# Nanobody substitutions against a Lachnospiraceae DUF3783 domain-containing protein

Target, the DUF3783 domain-containing protein: MKQNGAVYFYNLNSERGRKIRMLCLTLGLKIRVVDRAQYTEAIGAIAGVPGYSLSGETYKGEGFEDEMLILKGFTGGMLDSFLHGFRKMKIQPVALKAVLTEANCGWNSLELHDELVKEHESMHSQTPSEVTDNKETE

Starting nanobody (VHH), numbered sequentially along the chain: QLQLVESGGGLVQAGGSLRLSCTASGSSRYMGWFRQGPGKEREFVAYIMLSSGRTYYADSVKGRFTISRDNAKNTLYLQMNSLKSEDTAVYYCAAGISLATGIIVWGKGTRVTVSS

Predicted starting complex, target first:
Amino acid sequence: MKQNGAVYFYNLNSERGRKIRMLCLTLGLKIRVVDRAQYTEAIGAIAGVPGYSLSGETYKGEGFEDEMLILKGFTGGMLDSFLHGFRKMKIQPVALKAVLTEANCGWNSLELHDELVKEHESMHSQTPSEVTDNKETE
Amino acid sequence: QLQLVESGGGLVQAGGSLRLSCTASGSSRYMGWFRQGPGKEREFVAYIMLSSGRTYYADSVKGRFTISRDNAKNTLYLQMNSLKSEDTAVYYCAAGISLATGIIVWGKGTRVTVSS
């Protein structure tokens, strides 16, 4: 058992969602579902990160329908294994995936979704790329 | 490779003000300030989304600190007013490179000491 990671599921109440849950079990990852009612809670609070507390407020807006995953406690190696697992088990990828970090723990699900959509679109817009590999330890 | 250079730290009396600066050598999607006080874990202070200009603050600094950016100078600022001894920390500039990979670039930090 390499690490205690968790995966938070948004709008994946489907056959694909079931396959991803099976992958999580195979990799020893915890599975959590995020209810739309919690979309204005800090993600760190939903994920039980020290320093973040649930407000208890209920979000009653429309939210979003996109499938999304939040990956808690993931190293680069765990991310690689997770993504490889999609290919191995022939699971169609979820386009919107974010790693939970110190930088985004205070964001709510609506804010994260909006920024992740922008990031995904910019990566697929043929923007001239000067990609630098910055996999340095924090 | 993105580099972050902080400045503006120092010694200040409680109730005083300081402005921290962070100059970035390249672009990123979001930037922010974190701090680590004596014997404490590093904690979030403030963030700005560079594409939209939206800002976020930790509860402990709301109303006293203001994050801003000068796009022409590619410089992030943290204006710290009404400083308290609890604000004593090393302050780090951080830039988020990718939400999908979780890559963050960190500055070396600048020390702020608030004397009572």

Every structure and binding effect described here is a computational prediction, not a measurement.

## Around target W107 and the E115–E119 helix

Round 1 is M49I. Binder M49 rests against target W107, in a loop, and E115, on a helix. The substitution is predicted to leave the binder's hold tighter than at the start. I49 keeps both partners, while binder Y30 gains a hydrogen bond to target E119 and binder I104 leaves target A103. Branched isoleucine may fill the same space with less flexibility to lose than methionine. This variant becomes the current lead.

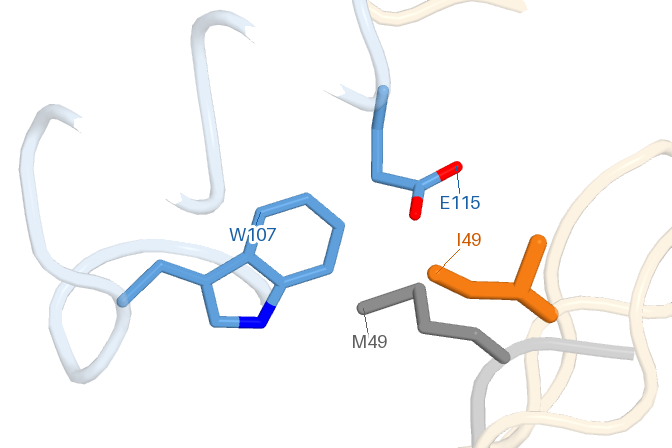
M49I beside target W107 and E115, with the old side chain gray, the new one orange and target residues blue. Each close-up shows one of several predicted models, with close polar atoms joined by dashes; the discussion ignores those that don't recur across predictions.

Round 2, R29A, replaces an arginine that lies against target E119 and forms a salt bridge with it. For this variant, predicted binding deteriorates sharply. A29 makes no lasting contact, and binder Y30 trades its hydrogen bond to E119 for packing on target A103. Losing two polar partners of one glutamate is the likely cost, and R29 stays.

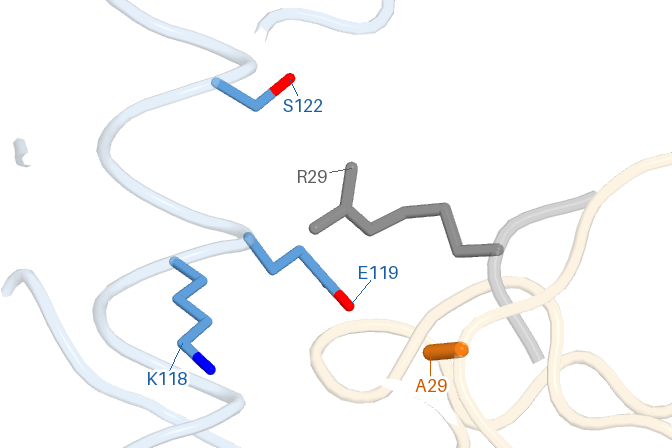
R29A with target K118, E119 and S122.

Round 3 tries A100I, where the binder's alanine hydrogen-bonds to target E119 through its backbone. Compared with the current lead, it produces looser modelled binding. The backbone bond survives, I100 packs against target L116, E119 and M123, and binder L99 and I104 reach target N104 and A103, respectively. Those gains don't explain the loss, though a bulky branched residue may strain the binder's loop. A100 is kept.

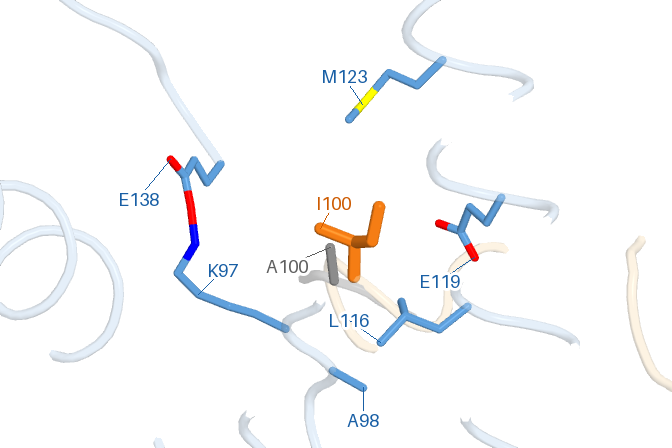
A100I among target K97, A98, L116, E119, M123 and E138.

Round 4 is L99R. Binder L99 nestles among target W107, L112, E115, L116 and E119, and its backbone hydrogen-bonds to E119 and to the backbone of target V99. The substitution greatly lowers predicted affinity. The variant has no reliably modelled bound position, so its contacts can't be read. Presumably this largely hydrophobic pocket cannot accommodate a long, charged side chain. The lead retains L99.

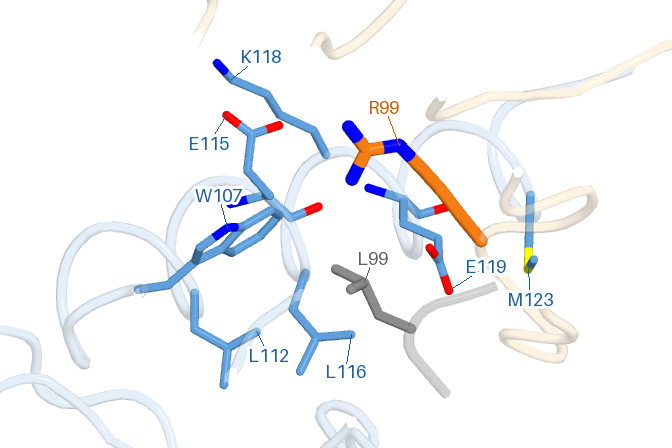
L99R, laid onto the earlier design's pose, with target W107, L112, E115, L116, K118, E119 and M123.

## Beside target G106 and E111

Round 5, Y56L, swaps out a binder tyrosine that leans on target E111. It leaves the computed hold about as it was. L56 touches target G106 instead, as does binder Y47, while binder I49 picks up E111 and binder I104 regains target A103. The neighbours seem able to compensate for the missing ring. The current lead is unchanged.

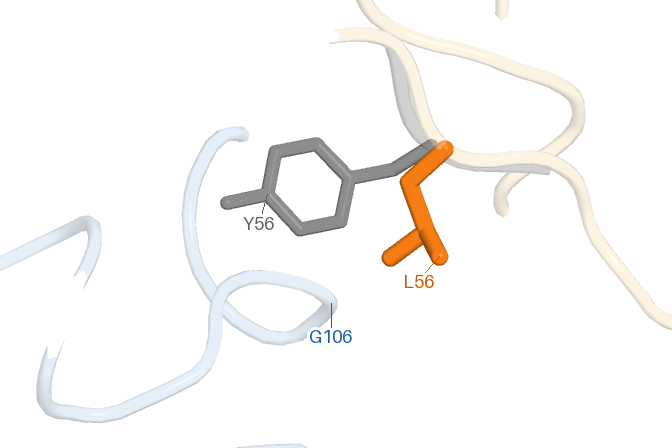
Y56L near target G106, with the old binder laid onto the new pose.

## The binder loop facing target E119

Round 6 is S98Y, at a binder serine that hydrogen-bonds to target E119. For this variant, binding is expected to deteriorate. Y98 lies against target E119 and M123 without making that bond. A rigid ring may fit poorly beside a glutamate that several other binder groups already hold. S98 stays.

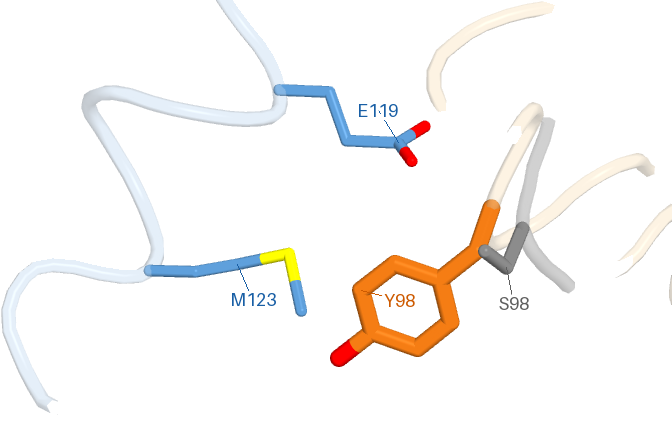
S98Y with target E119 and M123.

Round 7, S98H, replaces the same hydrogen-bonding serine with a smaller, more polar ring. Against the current lead, it produces looser predicted binding. H98 merely rests on target E119, which again suggests that a ring is an awkward shape here. The lead keeps serine.

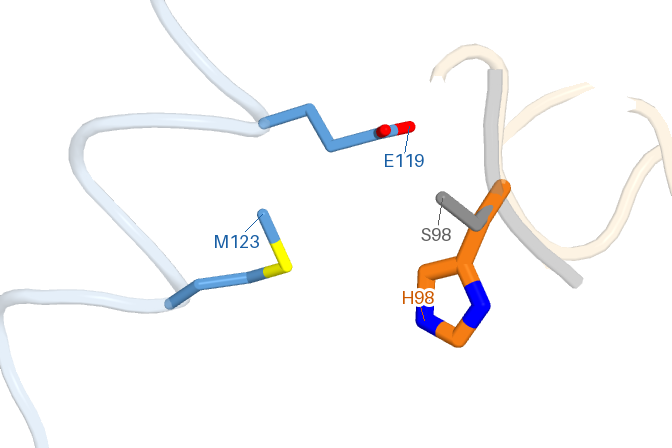
S98H with target E119 and M123.

Round 8 tries A100D at the alanine whose backbone bonds to target E119. The effect on computed affinity is a steep drop. D100 keeps the backbone bond and even forms a salt bridge with target K97. However, it also puts a negative charge next to E119, and repulsion plus the cost of shedding water probably outweighs the new pairing. A100 remains.

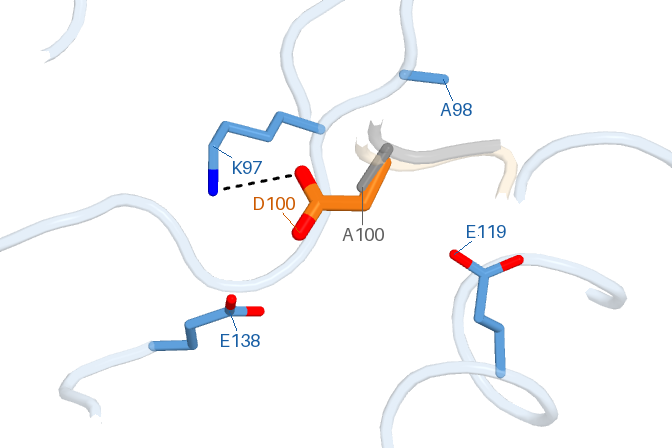
A100D with target K97, A98, E119 and E138.

## Along the target's T101–W107 loop

Round 9, I49G, removes the binder side chain that sits on target W107 and E115. It leaves the predicted hold looser than the current lead's. G49 has no stable contact, binder Y47 loses target A103, and binder Y56 slides from target E111 to G106. Binder L99 and I104 gain target N104 and A103, but apparently that cannot make up for the gap beside W107. I49 is retained.

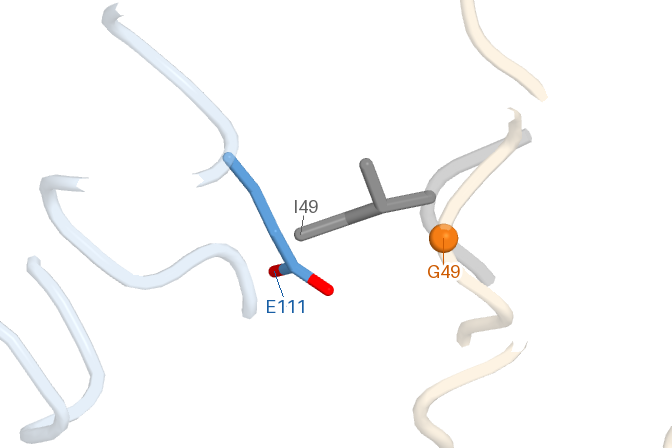
I49G and target E111, with the old binder laid onto the new pose.

Round 10 is Y47L, where the binder's tyrosine packs against target A103 and W107. For this variant, modelled binding improves greatly. L47 touches the same two residues. Binder S51 gains a hydrogen bond to target K118, and binder Y30 exchanges its bond to target E119 for contact with A103. The smaller, nonpolar leucine may let the two surfaces settle together more comfortably. Y47L/M49I is now the current lead.

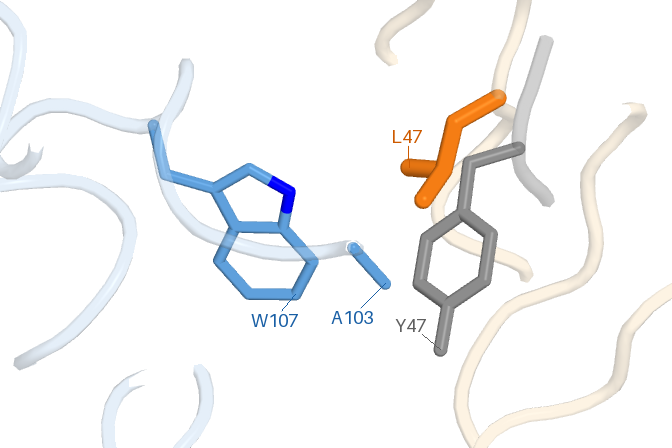
Y47L against target A103 and W107.

Round 11 tries I104F, at a binder isoleucine touching target T101. Compared with the current lead, it produces looser computed binding. F104 reaches both T101 and A103, but binder Y30, Y56 and W106 lose their packing on target A103, E111 and E102, respectively. The larger ring probably nudges its neighbours out of place, so I104 stays.

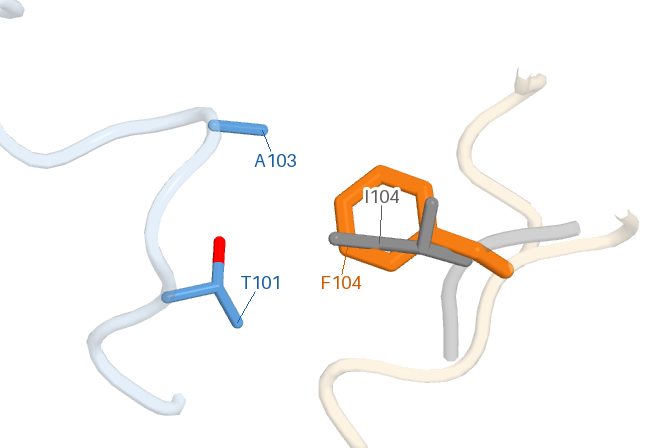
I104F with target T101 and A103.

Round 12, I104L, changes the shape of that same T101 contact residue without changing its size. It keeps predicted affinity roughly unchanged. L104 sits on target A103 in place of T101, suggesting that either medium-sized aliphatic residue fits. The lead carries on with isoleucine.

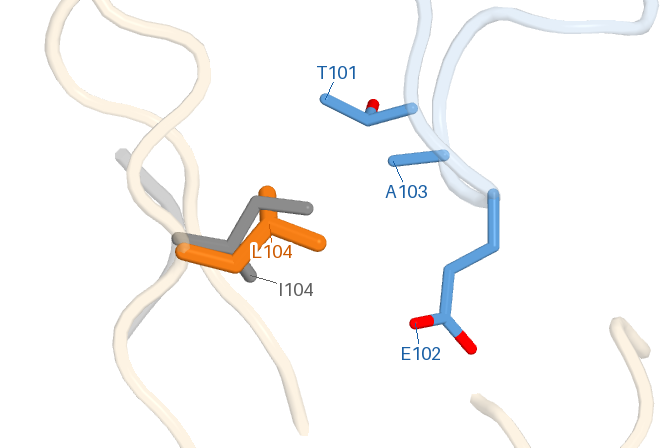
I104L with target T101, E102 and A103.

## Binder positions 97 to 100

Round 13 is A100S, again at the alanine whose backbone engages target E119. It leaves the modelled hold essentially where it was. S100 preserves the backbone bond and adds another hydrogen bond to E119. A small, neutral residue seems to fit, though the new bond may only repay the hydroxyl's lost bonds to water. The substitution is not carried forward.

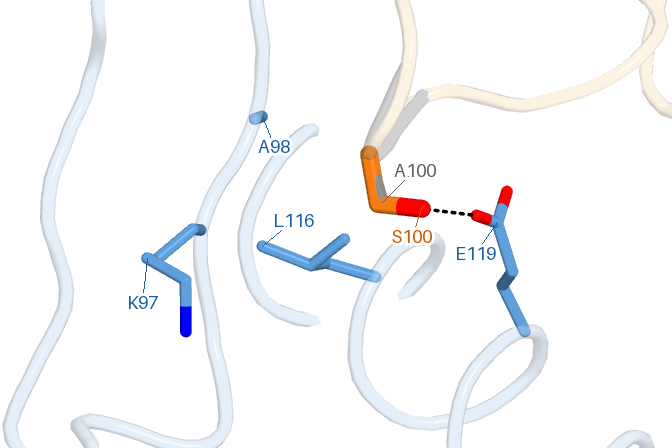
A100S with target K97, A98, L116 and E119.

Round 14, I97Q, changes a binder isoleucine that has no consistent contact with the target. For this variant, binding is predicted to improve. Q97 only grazes target E119, so direct contacts don't explain the gain. A polar amide may simply suit these surroundings better than a hydrophobic side chain. I97Q joins the current lead.

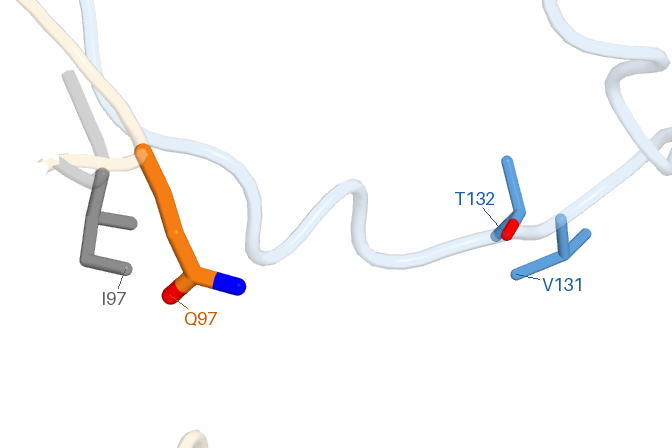
I97Q with target V131 and T132.

Round 15 is S98K, replacing the serine that hydrogen-bonds to target E119. Against the current lead, it produces about equivalent predicted binding. K98 just brushes E119. Binder I49 gains packing and binder S52 a hydrogen bond on target E111, while binder Y56 loses its bond to E111 and binder L99 loses target L112. Serine's bond thus looks dispensable in this background, perhaps because flexible, positive lysine suits an acidic neighbour better than the rings do. S98 is kept.

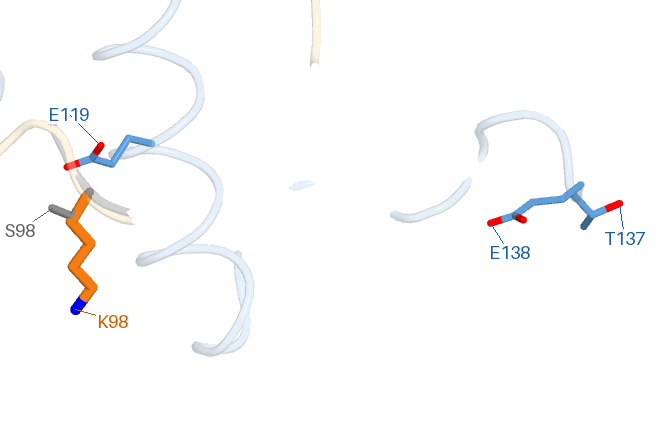
S98K with target E119, T137 and E138.

## The interface as a whole

The best design in the series is Y47L/M49I/I97Q, predicted to bind far better than the start: QLQLVESGGGLVQAGGSLRLSCTASGSSRYMGWFRQGPGKEREFVALIILSSGRTYYADSVKGRFTISRDNAKNTLYLQMNSLKSEDTAVYYCAAGQSLATGIIVWGKGTRVTVSS

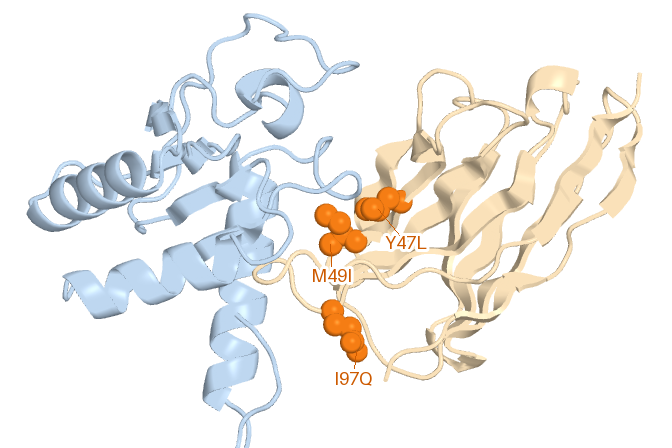
The whole final complex, with the target pale blue, the binder pale orange and the Y47L/M49I/I97Q side chains as orange spheres.

The predictions favor a binder anchored around target W107 and E119. Binder L99 fills the pocket formed by target W107, L112 and L116 and pairs with the backbone of target V99. Binder R29 supplies a positive partner for E119, which also bonds to binder S98 and the backbone at 99 and 100. In the modelled complex, binder R42 and R54 add salt bridges to target E102 and E111, though no round tests them.

Against the target's loop, the predictions favor medium aliphatic side chains on the binder: leucine at 47, isoleucine at 49 and either at 104. Position 100 does best small and neutral, 97 prefers glutamine to isoleucine, 98 accepts serine or lysine, and 56 accepts tyrosine or leucine.

They argue against charge at 99, acid or bulk at 100, rings at 98 or 104, and stripping the side chain from 29 or 49. Extra contacts alone are a poor guide here, since several substitutions add them and are still predicted to bind more weakly.